# Designing a minibinder against a Ruminococcus DUF2262 protein

The target is a DUF2262 domain-containing protein from Ruminococcus.

Target sequence: MSLFGKLFGKKEKPEKPVDPHVDTPWGPLYFNGIKYNTYEYEGMVDWYDDIDDPCDITIECDVDGVDDITRGLEKFMYIMEHKADIDYQVKMVALDKFADSDGMVMSEKQRMPMSKELFLESMPIICITIMRDGSIDFHIYYNDIFDVENIDVIYTDKGTFEVSFEKFEY

Starting binder sequence: DERMAYYYRRFSQFARLYWYIRRADPDGRNQRARNIERHLEVLARHYARLKYGVDDADEFFRLLREDE

In silico complex, binder last:
């Protein structure tokens, strides 16, 4: 069993009863256990309408809160119904953090400029987390073409965007 | 704390995504899956450091099994 299978081969049992799954027009979301005083429902969606590029969806709820999945599910339905526009907006927010004055990003490892079009095509959103505070974390994943760090674009519950970076040491 | 929750969440998402892609790619030819696999080891190391105070993946796995 690989390292990854050992870390995620067993899920914690819930301390209180929860529905085992929620059906949506984009597939089921399954209860995934309780971690750090939250419980999660998770699923896989075709964010880009491409079976080779799946996107993980996670909806967090407070273990001690009164909210079931209802608030998070409403946000999930909204983002899926508007996914093309949201994808574009999220990526443009991220690109604004990296672009020079002409909207170009230079990849140090690939030695090529990253145009808007190349960024949109090459830097997929691969994880979306609807967090327990109502904010939504869109995770844009590192691409081998560019030496660009992994990017989290967070749409806050106040309607603003925040951008942060993930640096992975190899 | 929030940082531990972040690493745990990201690790979980990457692990699910990795296995989902690998089910359709048993020969391991998908570059995204290979990239995710590399990051899973880094994320596990960060998680182990924050939760158990260790820097070794094998020690992390031992402690995780004992925590269950």
């Amino acid at each position: 069993m690989s390292l990854f299978g050992k870390l995620f081969g067993k899920k914690e049992k819930p301390e209180k009863p929860v529905d085992p799954h929620v059906d949506t027009p984009w597939g089921p979301l399954y209860f995934n256990g309780i971690k750090y005083n939250t419980y999660e429902y998770e699923g896989m969606v075709d964010w880009y309408d491409d079976i080779d590029d799946p996107c993980d969806i996670t909806i967090e709820c407070d273990v001690d809160g009164v909210d079931d999945i209802t608030r998070g599910l409403e946000k999930f339905m909204y983002i899926m119904e508007h996914k093309a526009d949201i994808d574009y907006q999220v990526k443009m927010v991220a690109l604004d953090k990296f672009a020079d004055s002409d909207g170009m990003v230079m990849s140090e490892k690939q030695r090529m400029p990253m145009s808007k079009e190349l960024f949109l095509e090459s830097m997929p959103i691969i994880c979306i987390t609807i967090m327990r505070d109502g904010s939504i974390d869109f995770h844009i994943y590192y691409n081998d073409i560019f030496d660009v760090e992994n990017i989290d674009v967070i749409y806050t519950d106040k309607g603003t965007f925040e951008v942060s970076f993930e640096k992975f040491e190899y | 704390d929030e940082r531990m929750a972040y690493y745990y969440r990201r690790f979980s998402q990457f692990a699910r995504l990795y296995w989902y892609i690998r089910r359709a790619d048993p020969d391991g030819r998908n570059q995204r899956a290979r990239n995710i696999e590399r990051h899973l080891e880094v994320l596990a190391r960060h998680y182990a450091r924050l939760k158990y105070g260790v820097d070794d993946a094998d020690e992390f796995f031992r402690l995780l099994r004992e925590d269950e």

All structures and binding effects described here are computed rather than measured.

## 1. E37A, R38D, D67E

Together, E37A, R38D and D67E are predicted to be strongly beneficial. Binder E37 rests against target F4 and R38 grazes target D144 and Y170, yet none of the replacements makes a lasting contact. The binder shifts instead: its E2 pairs with target R132, and its R10 and Y47 hydrogen-bond to target N150, while the bond from Y6 to target D152 disappears. The gain may come from this repositioning. This variant becomes the working design.

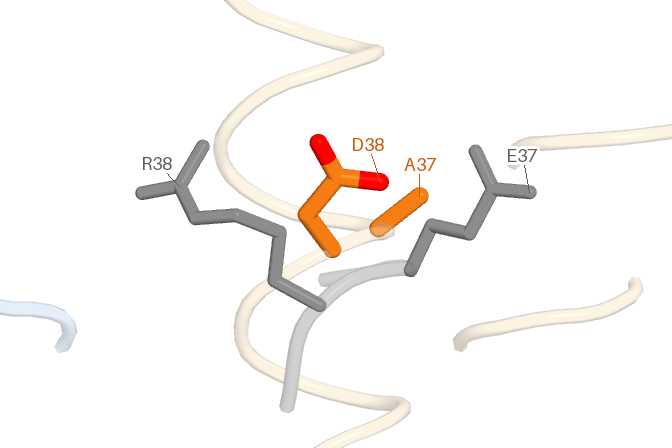
E37A and R38D, with the old binder laid onto the new pose, old side chains gray and new ones orange; target residues, blue in close-ups, are too distant to appear. These views use one predicted model apiece and draw its polar contacts as dashes; only those that persist from model to model count as bonds in the text.

## 2. R32Y, L40I, L43I, H46Y

The combination of R32Y, L40I, L43I and H46Y is predicted to be strongly deleterious. The variant cannot be placed reliably on the target. Tyrosine cannot reproduce the salt bridge from R32 to target D53, and the substitutions at 43 and 46 alter side chains that lie against target F168. Either could matter.

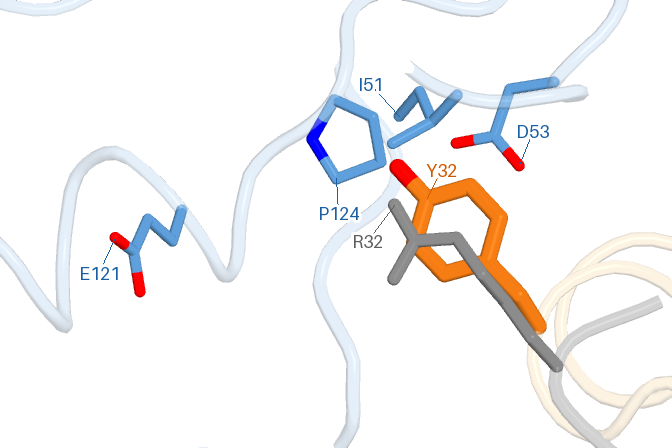
R32Y laid onto the earlier pose, near target I51, D53, E121 and P124.

## 3. R10L, F14L

For R10L with F14L, the prediction is strongly deleterious, and the binding mode becomes uncertain. In the working design, R10 forms salt bridges with target D137 and D152, while F14 covers target C127 and H139. Leucine offers neither a charge nor a broad aromatic face, which probably weakens both neighboring sites.

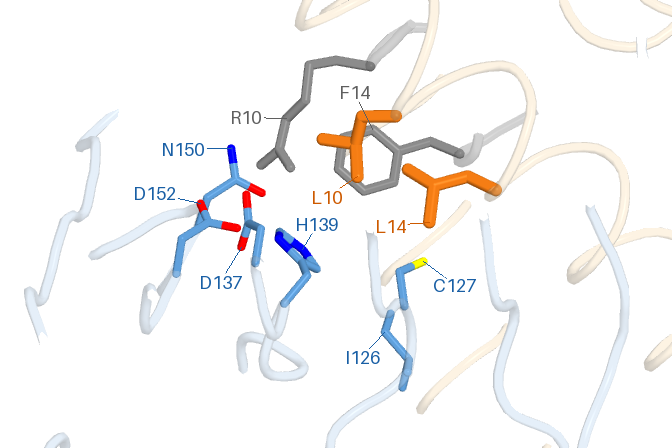
R10L and F14L among target C127, D137, H139 and D152.

## 4. Y8Q, N35L, L43H, H46L

Y8Q, N35L, L43H and H46L are jointly predicted to be strongly deleterious. Q8 keeps contact with target Y36 but loses target K35. Position 43 leaves target F168 and hydrogen-bonds to target N150, which loses its bond to binder R10. Although L46 still meets target F168, the new polar contact may be a poor trade for the packing of L43.

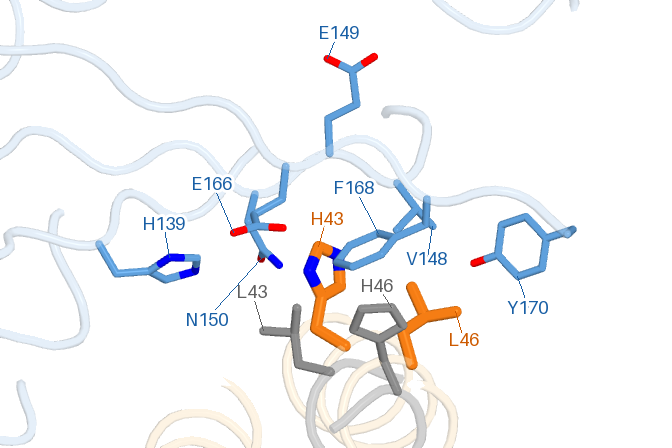
L43H and H46L near target N150, F168 and Y170.

## 5. L17R, N35S, L40E

Introducing L17R, N35S and L40E is predicted to be deleterious. L17 sits against target M44, P54 and I126. Arginine keeps part of this packing and reaches target D53, but the binder shifts, and its E2 parts from target R132. Placing the charges of R17 and E40 beside the nonpolar target I126 may cost more than the new salt bridge returns.

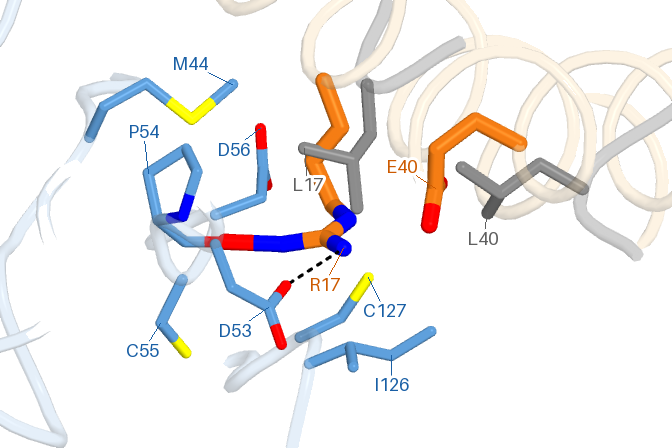
L17R and L40E near target M44, D53, P54 and I126.

## 6. Y8L, R10L, I36L, Y47W

The variant carrying Y8L, R10L, I36L and Y47W is predicted to be strongly deleterious. It binds in a different pose, with L8 and L10 off the target and position 36 moved from target Y141 to H139 and N150. W47 gives up the hydrogen bond to target N150. Removal of the R10 salt bridges is again a plausible contributor.

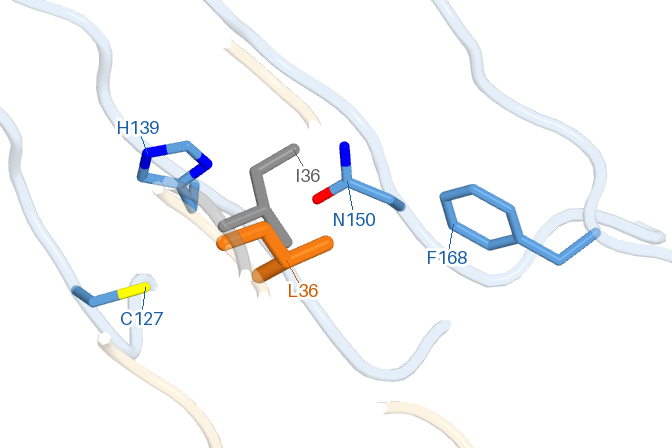
I36L, with the old binder laid onto the new pose, near target C127, H139, N150 and F168.

## 7. Y20H, A33L, H39Y, E68Q

Together, Y20H, A33L, H39Y and E68Q are predicted to be beneficial. Y39 keeps the contact with target Y141 and exchanges target E149 for packing against I126 and a hydrogen bond to H139. H20 preserves the contacts with target M44 and P54, L33 brushes the target loop from D52 to P54, and Q68 stays clear. Fuller packing around target I126, which binder L40 now joins, may help. All four substitutions enter the working design.

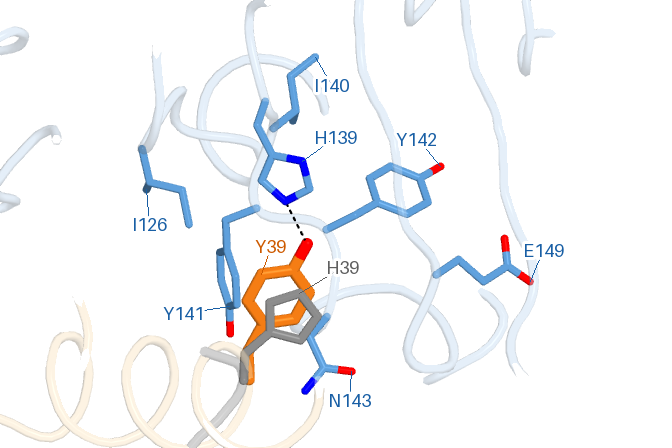
H39Y near target I126, H139, Y141 and E149.

## 8. R10K, Y39H

R10K paired with Y39H is predicted to be essentially neutral. Lysine retains the salt bridges to target D137 and D152, suggesting that positive charge matters more here than arginine's shape. H39 stays against target Y141 and bonds to the backbone of target Y142, so either polar ring appears workable. The working design keeps R10 and Y39.

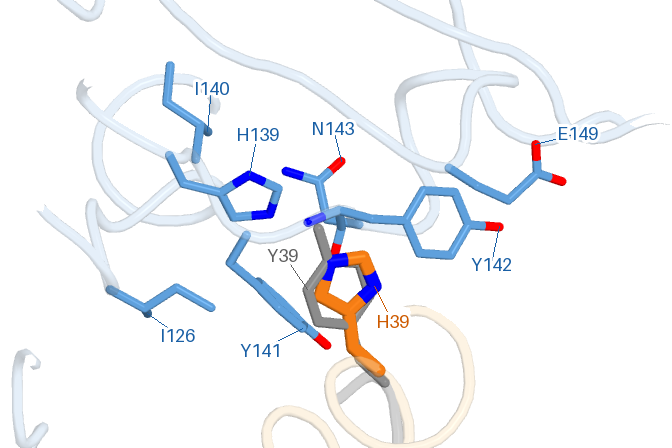
Y39H near target I126, H139, Y141 and Y142.

## 9. I36T, Y39I, R62Y

With I36T, Y39I and R62Y, the predicted effect is strongly deleterious. No dependable complex emerges. Binder I36 and Y39 both lean on target Y141, whereas R62 is away from the interface. Making position 36 polar while removing the ring at 39 probably undermines this patch.

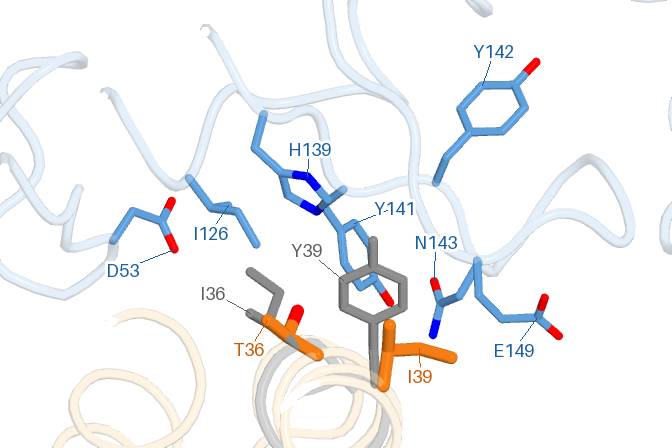
I36T and Y39I near target I126, H139 and Y141.

## 10. A5M, R32Y, N35M

A5M, R32Y and N35M in combination are predicted to be strongly deleterious. As in the earlier variant containing R32Y, the binder's placement is unresolved, consistent with a need for the salt bridge to target D53. Methionine might also crowd target Y36, which the small A5 contacts.

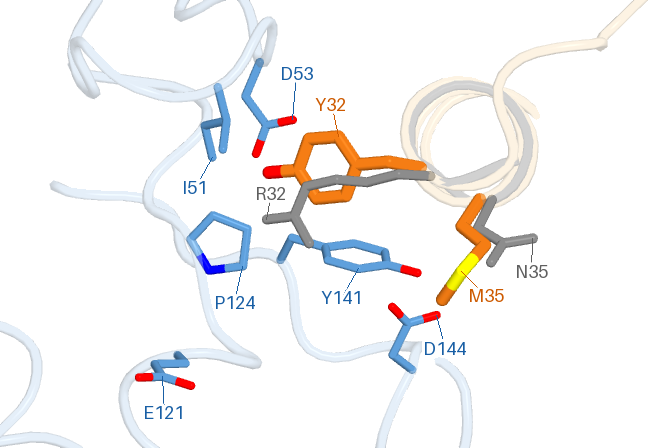
R32Y and N35M laid onto the earlier pose, near target D53, P124 and Y141.

## 11. F14T, V42M, R49Q, R62W

The set F14T, V42M, R49Q and R62W is predicted to be strongly deleterious. Where F14 covers target C127 and H139, threonine only skims C127. M42 moves from target V148 to E149 and F168, while positions 49 and 62 remain out of contact. The pose shifts, separating binder Q13 from target D56 and binder I36 from target Y141. Loss of the central ring is a likely cause.

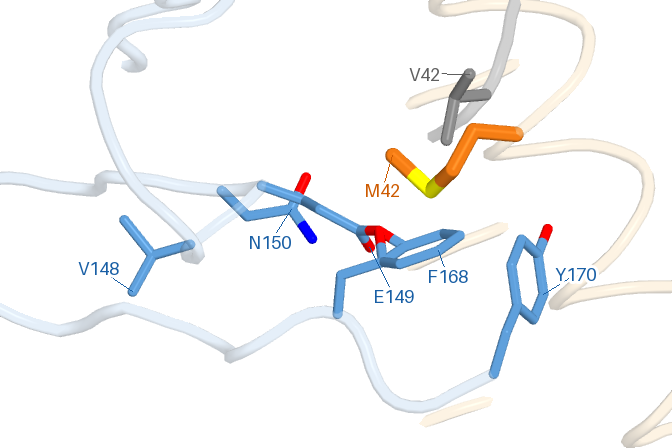
V42M near target V148, E149 and F168.

## 12. R32N, L33D, E66D

Making R32N, L33D and E66D is predicted to be deleterious. N32 loses the salt bridge to target D53, and neither D33 nor D66 holds a contact. Removing a positive charge and adding a negative one beside target D52 and D53 plausibly disfavors this acidic loop. Binder I21 also lifts off target P54.

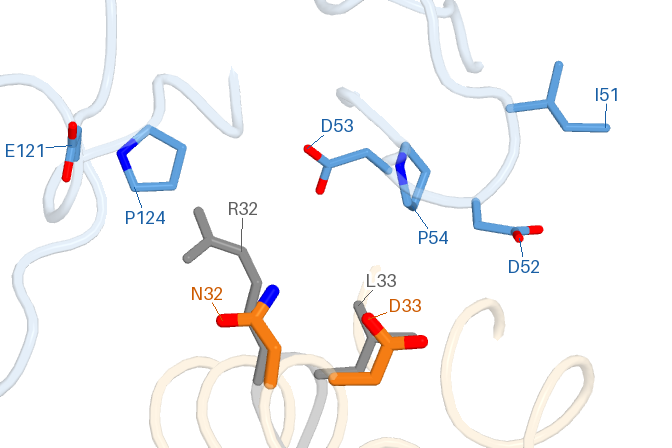
R32N and L33D near target D52, D53 and P54.

## 13. A5F, Y6D, R10L

For A5F, Y6D and R10L together, the prediction is strongly deleterious, with no trustworthy docking. The variant puts a bulky ring beside target Y36, replaces a hydrogen-bond donor to target E166 with an acid, and removes the charge serving target D137 and D152. R10L keeps recurring in such outcomes, though never alone.

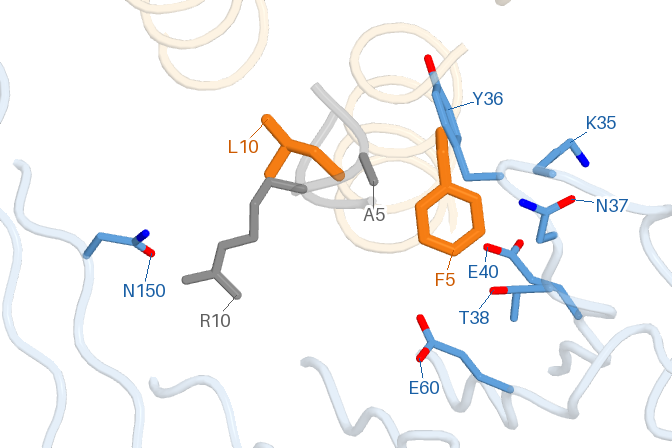
A5F and R10L laid onto the earlier pose, near target Y36, E40, E60 and N150.

## 14. R3L, K51A

The pair R3L and K51A is predicted to be beneficial. Position 3 has no lasting contact before or after, and alanine gives up the packing and hydrogen bond of K51 with target Y36, so local contacts do not explain the gain. Elsewhere, binder E2 regains target R132, R9 settles against target E60, and R16 adds a salt bridge to target E40. Both substitutions are carried forward.

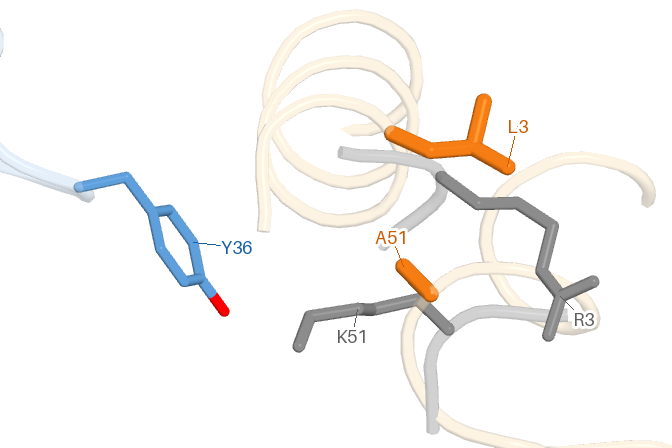
R3L and K51A, with target Y36.

## 15. E2Q, N35Q, Y39I, L43N

Combining E2Q, N35Q, Y39I and L43N is predicted to be strongly deleterious. Q2 loses the salt bridge to target R132. I39 retains target Y141 but not I126, Y142 or H139, suggesting that isoleucine is a poor stand-in for the ring. N43 keeps target F168 and bonds to target N150, apparently without making up the difference.

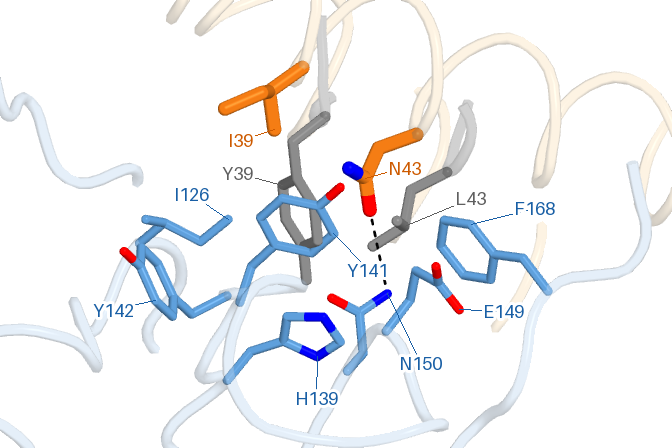
Y39I and L43N near target I126, Y141, N150 and F168.

## 16. R9E, L17I

R9E with L17I is predicted to be strongly deleterious. The charge reversal turns a salt bridge with target E60 into likely repulsion from target E40 and E60. Isoleucine, branched nearer the backbone than leucine, contacts target D56 and C127 but loses M44, P54 and I126. Both substitutions may contribute.

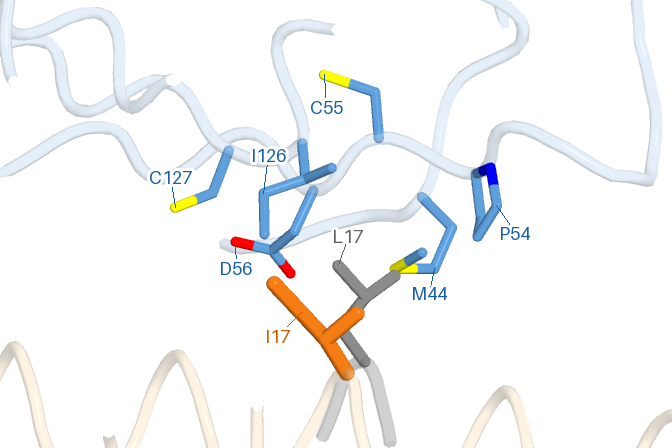
L17I near target M44, P54, D56, I126 and C127.

## 17. Y8M, L33A

Y8M and L33A together are predicted to be deleterious. Position 8 moves from target K35 to Y36, A33 loses the light contact with the acidic target loop, and binder R16 releases target E40. These small losses may add up.

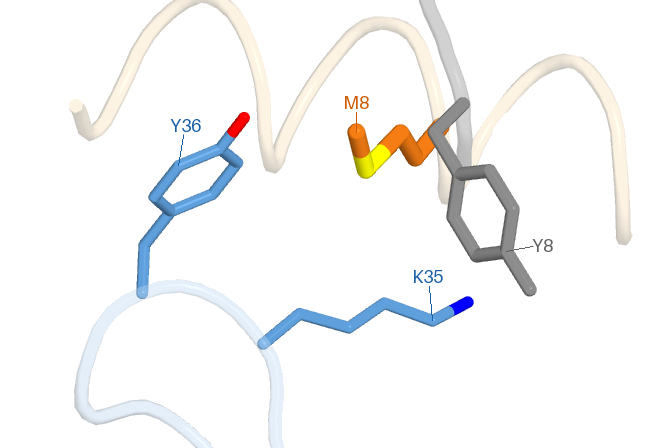
Y8M beside target K35 and Y36.

## What the predictions favor

The best design is variant 14, which carries R3L, Y20H, A33L, E37A, R38D, H39Y, K51A, D67E and E68Q. Its interface is modelled with confidence, and its predicted binding is far better than that of the start.

Final binder sequence: DELMAYYYRRFSQFARLYWHIRRADPDGRNQRLRNIADYLEVLARHYARLAYGVDDADEFFRLLREEQ

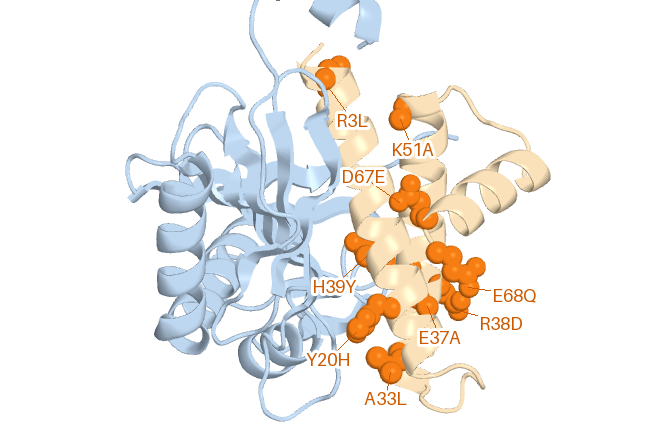
The final complex, with the target pale blue, the binder pale orange and side chains that differ from the start as orange spheres.

Because every variant combines substitutions, preferences at single positions are inferences. The predictions favor positive binder residues facing the target's acids: R9 at E60, arginine or lysine at position 10 for D137 and D152, R16 at E40, E42 and D56, and R32 at D53. Binder Q13 adds hydrogen bonds to target D56, T58 and T129.

For packing, they favor binder F14 over target C127 and H139, and binder L17 against target M44, P54 and I126. Target Y141 suits binder I36 together with tyrosine or histidine at 39, while target F168 suits binder L43. At the edge, the small A5 and aromatic Y8 of the binder fit beside target Y36 and K35.

The predictions disfavor removing or reversing the binder's positive interface charges, replacing its rings at 8, 14 or 39 with nonaromatic side chains, and exchanging its leucines at 17 or 43 for polar residues or isoleucine.